# Mutating a minibinder against a bacterial nucleic acid-binding protein

The target is a bacterial nucleic acid-binding protein, or possibly one domain of it: MIIISDTSPINNLAAINQLELIQKLYGTVIIPEAVYRELTDPDFLVAGAKEVQTFSWIQTRVVQDWTMVEALSNELDIGEAEAIVLALEMKAEQVLIDERRGRMIAARLNLGYTGILGILVEAKSQGLISAVKPLLDDLINKAGFWVAEPLYKSVLQLVDENDFI

The starting minibinder is: NKKRRKFLKRKSTKAAIFAISLLQDVLPDPNSKEDKEDHKFYLELGIKQKKKFVKEDPDSINIYKAFENILKDFLASQ

Predicted starting complex, target first:
């Protein structure tokens, strides 16, 4: 199973100390070199920087088709463009990506994709976490992950975590 | 006796994850640039994937009906 990740899932899950969910769900995750550079940029201290440098289950790869990366970079940032091209090259089962334009391009290319919300739902479905709501609230309050209110409520309804009171 | 998730039927988990992703991609997002053609693409994708998931797991139709209602209510409120 080959899973490629963009920056956002790693950064956000690291910010709430839940990056190991990616390992538990997927085993090894692969990031393109641009994502590695974004996370480890010394001018911008972000969550996930140490982990991508030290975790053996996060591996960095270099894309081969730079012409395709350049073509996608007209619509996407370089990390997203490299993640999508790397996913095509390696025949990845999924790309982990949260940005809307990149998700649309992945869908048009018939790549599997999911974001942080899908990761949380899958983790609960596999019994890796007992509840989505505490982690989703941490993402919103601590990592600055934005979620529209109808989406927040829909996620909690789907996982049977409605407000009781 | 295959393992089954108690809170969701296991075959419905993929349908739920896709439905969440679709809703995320069509609702307004202040951090994203919106394009009217993107909404059409996501609606067509949702119809195609709904047919696939309902064929594999008929119970998943209820997930997509809830999504379609949310989407219709949003579009009507424009």
């Amino acid at each position: 199973m080959i899973i490629i990740s963009d920056t956002s899932p790693i950064n956000n899950l690291a910010a709430i100390n839940q990056l190991e969910l990616i390992q538990k769900l997927y085993g090894t995750v692969i990031i393109p070199e641009a994502v590695y550079r974004e996370l480890t940029d010394p001018d911008f201290l972000v969550a996930g920087a140490k982990e991508v440098q030290t975790f053996s289950w996060i591996q960095t790869r270099v894309v081969q088709d730079w012409t395709m990366v350049e073509a996608l970079s007209n619509e996407l940032d370089i990390g997203e463009a490299e993640a999508i091209v790397l996913a095509l090259e390696m025949k990845a089962e999924q790309v982990l990506i949260d940005e809307r334009r990149g998700r649309m391009i992945a869908a048009r290319l018939n790549l599997g994709y999911t974001g942080i919300l899908g990761i949380l739902v899958e983790a609960k479905s596999q019994g890796l976490i007992s509840a989505v709501k505490p982690l989703l609230d941490d993402l919103i309050n601590k990592a600055g992950f934005w979620v529209a209110e109808p989406l927040y409520k829909s996620v909690l309804q789907l996982v049977d975590e409605n407000d009781f009171i | 006796n295959k393992k089954r998730r108690k809170f969701l039927k296991r075959k419905s988990t993929k349908a739920a994850i896709f439905a969440i992703s679709l809703l995320q991609d069509v609702l307004p997002d202040p951090n994203s640039k919106e394009d009217k053609e993107d909404h059409k693409f996501y609606l067509e994708l949702g119809i195609k994937q709904k047919k696939k998931f309902v064929k594999e797991d008929p119970d998943s139709i209820n997930i997509y009906k809830a999504f379609e209602n949310i989407l219709k209510d949003f579009l009507a409120s424009q």

All structures and effects described here are computed predictions, plausible but never measured.

## Q24H, P30Q and I63L

What happens when the binder takes Q24H in helix 2, P30Q in the following loop and I63L in helix 4? Predicted affinity is far lower than for the starting design, which remains the reference.

Originally, Q24 hydrogen-bonds through its backbone to target R100 and rests on target L151, while P30 and I63 lie against target W146 and L158. The candidate cannot be placed reliably on the target, and no single mutation can be blamed.

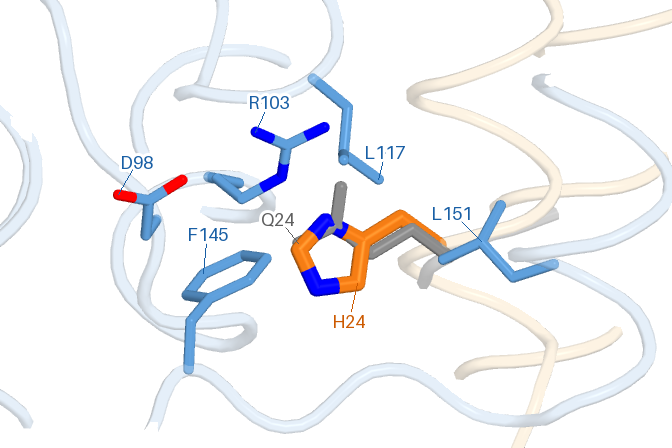
Q24H near target R103 and L151, with the old side chain gray, the new one orange and target residues blue. Throughout, dashed lines are the polar contacts of just the one model drawn; the discussion ignores those that don't recur across predictions.

## P28E

How does the loop respond to P28E? This candidate is expected to be a weaker binder, so P28 stays.

Proline only grazes target R100, W146 and A148, whereas glutamate leans on W146 and forms a salt bridge with R103. However, binder S21 loses its hydrogen bond to R103, and binder Q24 and D25 lose their backbone bonds to R100. Proline's rigid ring may help hold this region in shape.

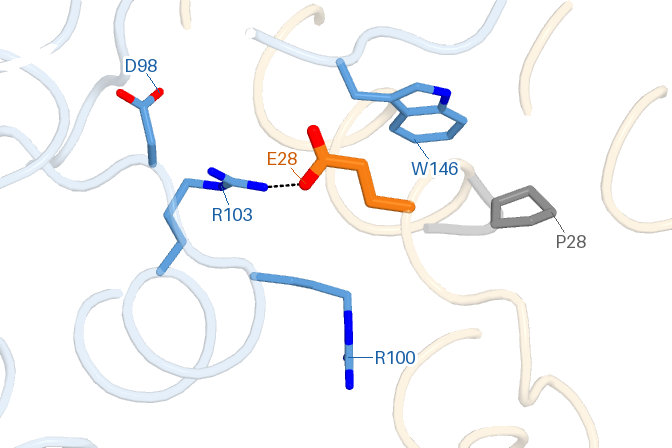
P28E beside target R100, R103 and W146, with the old binder laid onto the new pose.

## A16S

Does adding a hydroxyl with A16S in helix 2 matter? The mutation is expected to help, and it enters the reference.

Alanine hardly reaches target L158, while serine sits against it. Binder T13 also moves its hydrogen bond from target S125 to E122, and at target R100, binder D25 gains contact as Q24 loses its backbone bond. The benefit may come from a resettling of the helix.

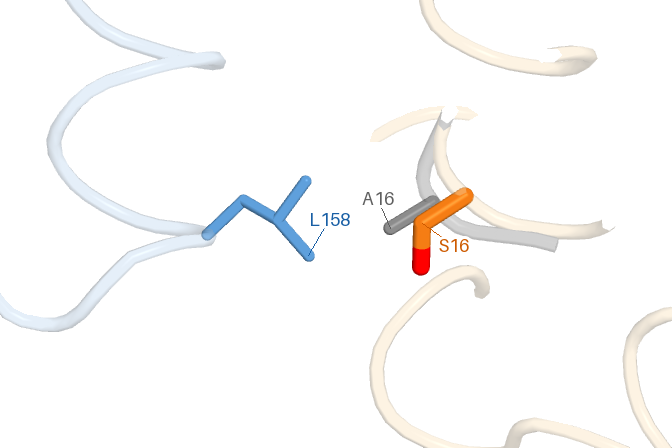
A16S next to target L158.

## Y42F

What about removing a hydroxyl, with Y42F in helix 3? The modelled interaction gets stronger, and the reference now carries A16S and Y42F.

Just before the change, tyrosine rests only on target M104. Phenylalanine adds R100 and R103, and binder I20 gains contact with target V121. Arginine has a hydrocarbon stem beneath its charged tip, so a fully nonpolar ring plausibly fits well between these stems and the methionine.

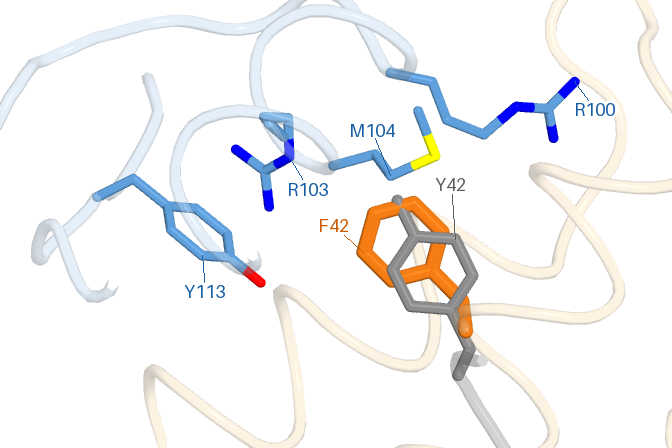
Y42F among target R100, R103, M104 and Y113.

## F42Q

Can glutamine fill the same site, as F42Q? The candidate is predicted to bind far more weakly, and F42 is kept.

The ring's close fit against target R100, R103 and M104 gives way to glancing contact with M104, A107 and Y113. New hydrogen bonds from binder Q24 do not compensate. A flexible, polar amide probably covers this surface poorly.

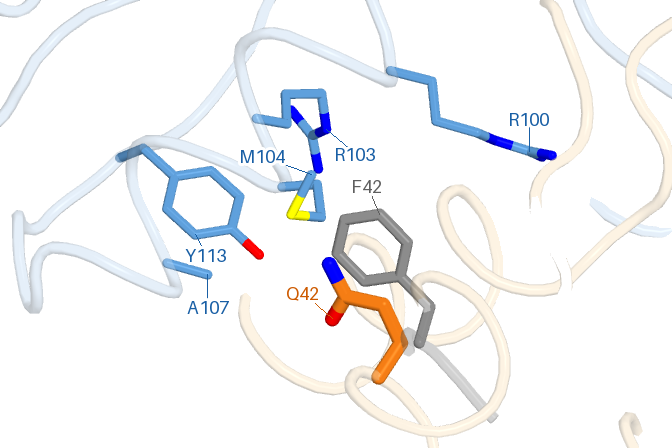
F42Q with target R100, R103, M104, A107 and Y113.

## L23Q

What does L23Q do in helix 2? It is expected to hurt badly, so the reference keeps leucine.

L23 lies against target L151, and with glutamine there is no dependable bound arrangement. The likely cause is that an amide must give up water to sit against leucine, which offers no hydrogen bond in return.

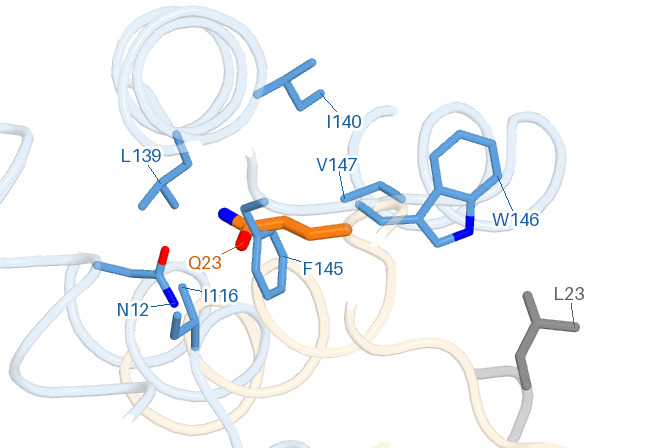
L23Q laid onto the earlier design's pose, with target residues including I116, F145 and W146.

## A66K

How does a long, charged side chain fare in helix 4, with A66K? Predicted affinity is lower, and the mutation is dropped.

Alanine skims target S154, and lysine only skims Q157 and L158. Meanwhile binder S16, I20 and D25 lose their packing against target L158, V121 and R100, respectively. The larger residue may nudge the binder out of position without adding a firm contact.

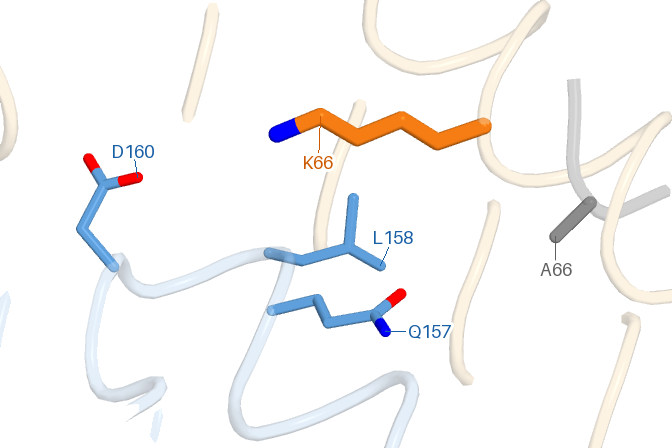
A66K near target Q157, L158 and D160, with the old binder overlaid on the new pose.

## K9H

Does K9H in helix 1 make a difference? Predicted affinity is essentially unchanged, and the reference retains K9.

Lysine just brushes target S125, and histidine makes no lasting contact, so there seems to be little at stake in this swap.

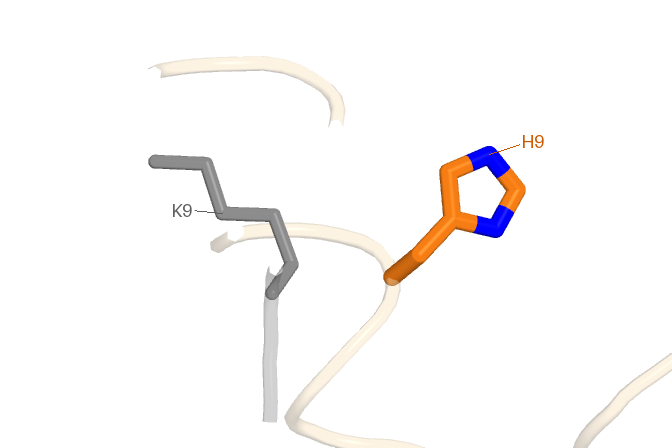
K9H, with no target residue close enough to be drawn.

## L27H

And histidine in the loop after helix 2, as L27H? The modelled interaction gets weaker, so L27 remains.

Leucine nestles against target A148, P150 and L151 while its backbone hydrogen-bonds to R100. Histidine keeps A148 and P150 but loses L151 and the backbone bond. A flat, polar ring seems a poorer match for this nonpolar patch than a branched hydrocarbon.

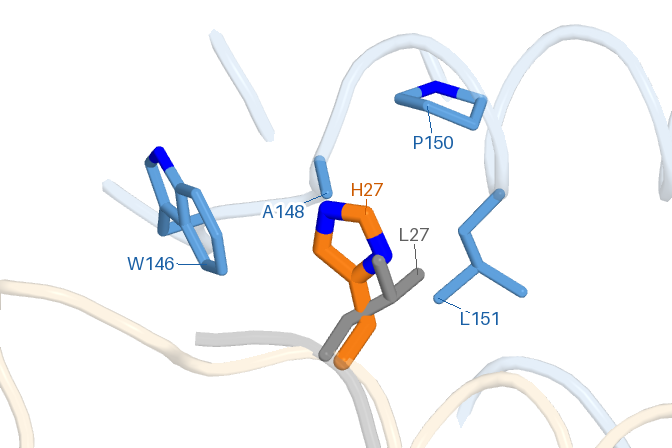
L27H beside target W146, A148, P150 and L151.

## K11I, P28E and E44K

What if P28E is combined with K11I, just before helix 2, and E44K in helix 3? The result is expected to be a much weaker binder, and none of these mutations is kept.

In the reference, K11 and E44 have no persistent target partner, and P28 lightly touches target W146 and A148. The candidate has no trustworthy placement, so contacts cannot explain the drop. P28E was unfavorable alone and may contribute, but its share is unknown.

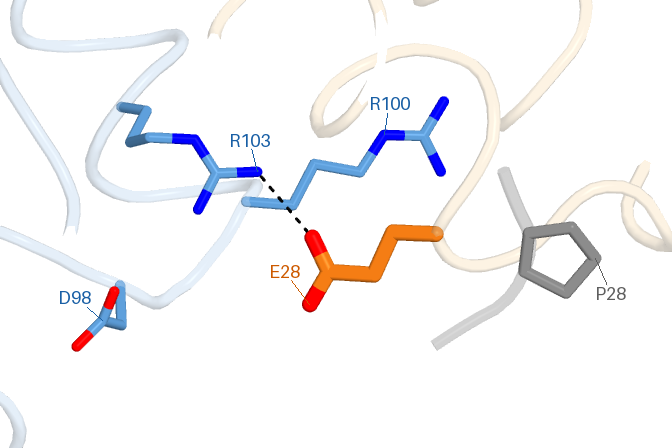
P28E near target D98, R100 and R103.

## F41K

Can lysine replace the other interface phenylalanine of helix 3, in F41K? Predicted affinity is much lower, leaving the reference as it is.

F41 spreads across target M104, A107 and R108. Lysine gives up that packing and brings a positive charge close to R108. Lost nonpolar contact and repulsion probably both count, and new contacts from binder F67 to target S154 and L158 do not make up the loss.

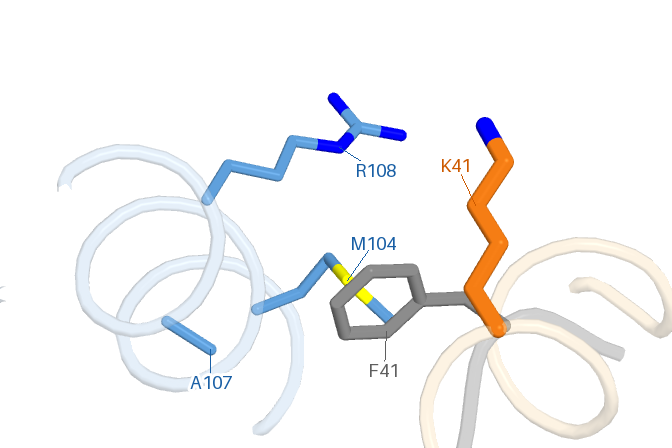
F41K facing target M104, A107 and R108.

## D25L

What comes of D25L, at the end of helix 2? The modelled interaction gets far weaker, and the candidate is set aside.

D25 lies against target R100 and R103, with a backbone hydrogen bond to the former and a salt bridge to the latter. The leucine version finds no convincing way to dock. Its side chain cannot hydrogen-bond, which may deprive R103 of a polar partner.

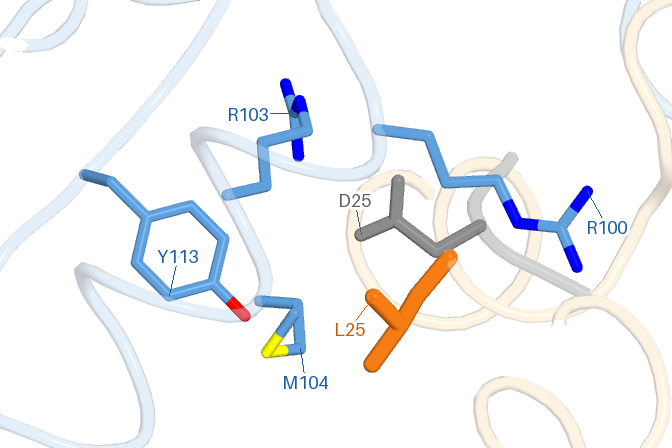
D25L with target R100, R103, M104 and Y113.

## D25N, N31D and A76S

How does D25N do alongside N31D in the loop and A76S in helix 4? This candidate is predicted to bind more tightly, and all three mutations join A16S and Y42F in the reference.

N25 keeps the backbone bond to target R100 and trades the salt bridge for hydrogen bonds to target R103 and Y113. Like N31, D31 only grazes the target, and position 76 still makes no stable contact. Elsewhere, binder Q24 replaces S21 as a hydrogen-bond partner of R103, binder P28 gains a backbone bond to target W146, and binder S32 meets target E99.

No mutation is isolated here, so none gets the credit. Read with D25L, though, the result suggests that position 25 needs hydrogen bonding more than it needs charge.

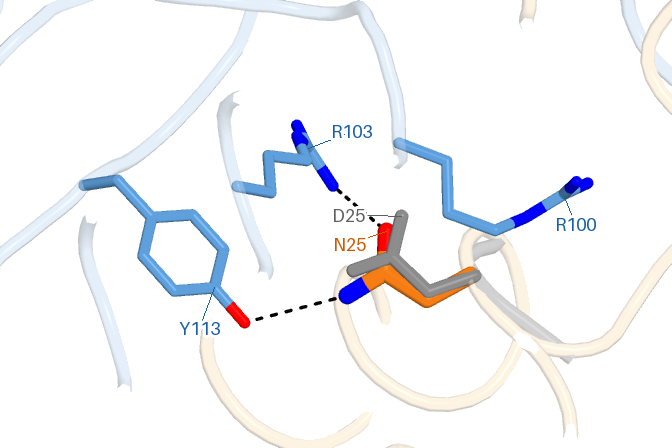
D25N beside target R100, R103 and Y113.

## F42S

Is a small side chain enough in helix 3, with F42S? This is expected to hurt greatly, and F42 stays.

Serine scarcely reaches target M104, and the ring's contacts with R100 and R103 vanish. Binder I20 also leaves target V121, and binder P28 loses its bond to target W146. Together with the tyrosine and glutamine results, this points to a site that prefers nonpolar bulk.

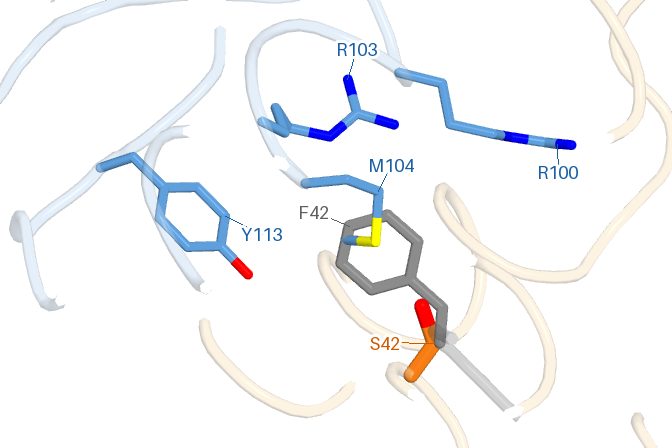
F42S among target R100, R103, M104 and Y113.

## N62D

What does turning an amide into an acid do in helix 4, with N62D? Predicted affinity is far lower, so N62 is retained.

Asparagine rests against target Q157, while aspartate has no consistent partner. Binder I20, L27 and P28 lose contacts with target V121, P150 and W146, although binder R10 gains a salt bridge to target E122. The new charge may shift the whole binder, but the local contact alone does not explain so large a drop.

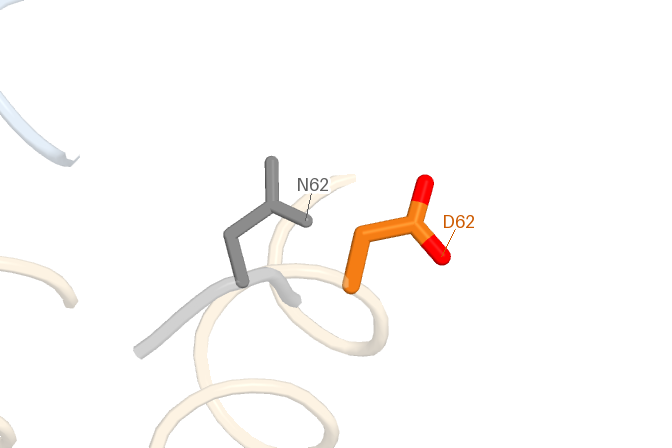
N62D with the old binder laid onto the new pose and no target residue near enough to draw.

## The final design: A16S, D25N, N31D, Y42F and A76S

The best design has a confidently modelled interface and is predicted to bind far more tightly than the start: NKKRRKFLKRKSTKASIFAISLLQNVLPDPDSKEDKEDHKFFLELGIKQKKKFVKEDPDSINIYKAFENILKDFLSSQ

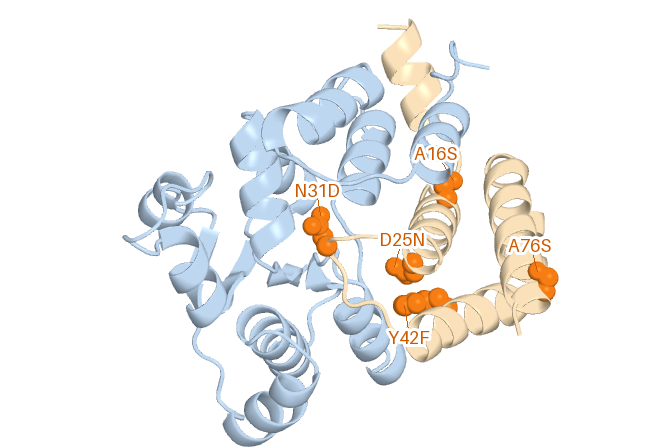
The final complex, with the target pale blue, the binder pale orange and side chains that differ from the start as orange spheres.

## What this target wants

The predictions favor nonpolar side chains along helix 2 and its loop: binder I20 against target L117, V121, V155 and L158, and leucines at 23 and 27 against target L151. Nearby, serine is preferred to alanine at binder position 16. On helix 3, they favor phenylalanines at 41 and 42, covering target M104 and the surrounding arginines.

Target R100, R101 and R103 call for polar partners. The modelled binder supplies hydrogen bonds from Q24 and N25, and salt bridges from E34, D35 and D38, though those three acids were never varied.

The predictions argue against polar replacements at binder positions 23, 27 and 42, a positive charge at 41 and leucine at 25. They also disfavor glutamate for P28, aspartate for N62 and lysine for A66, where modest direct contact hides an apparent influence on the rest of the interface.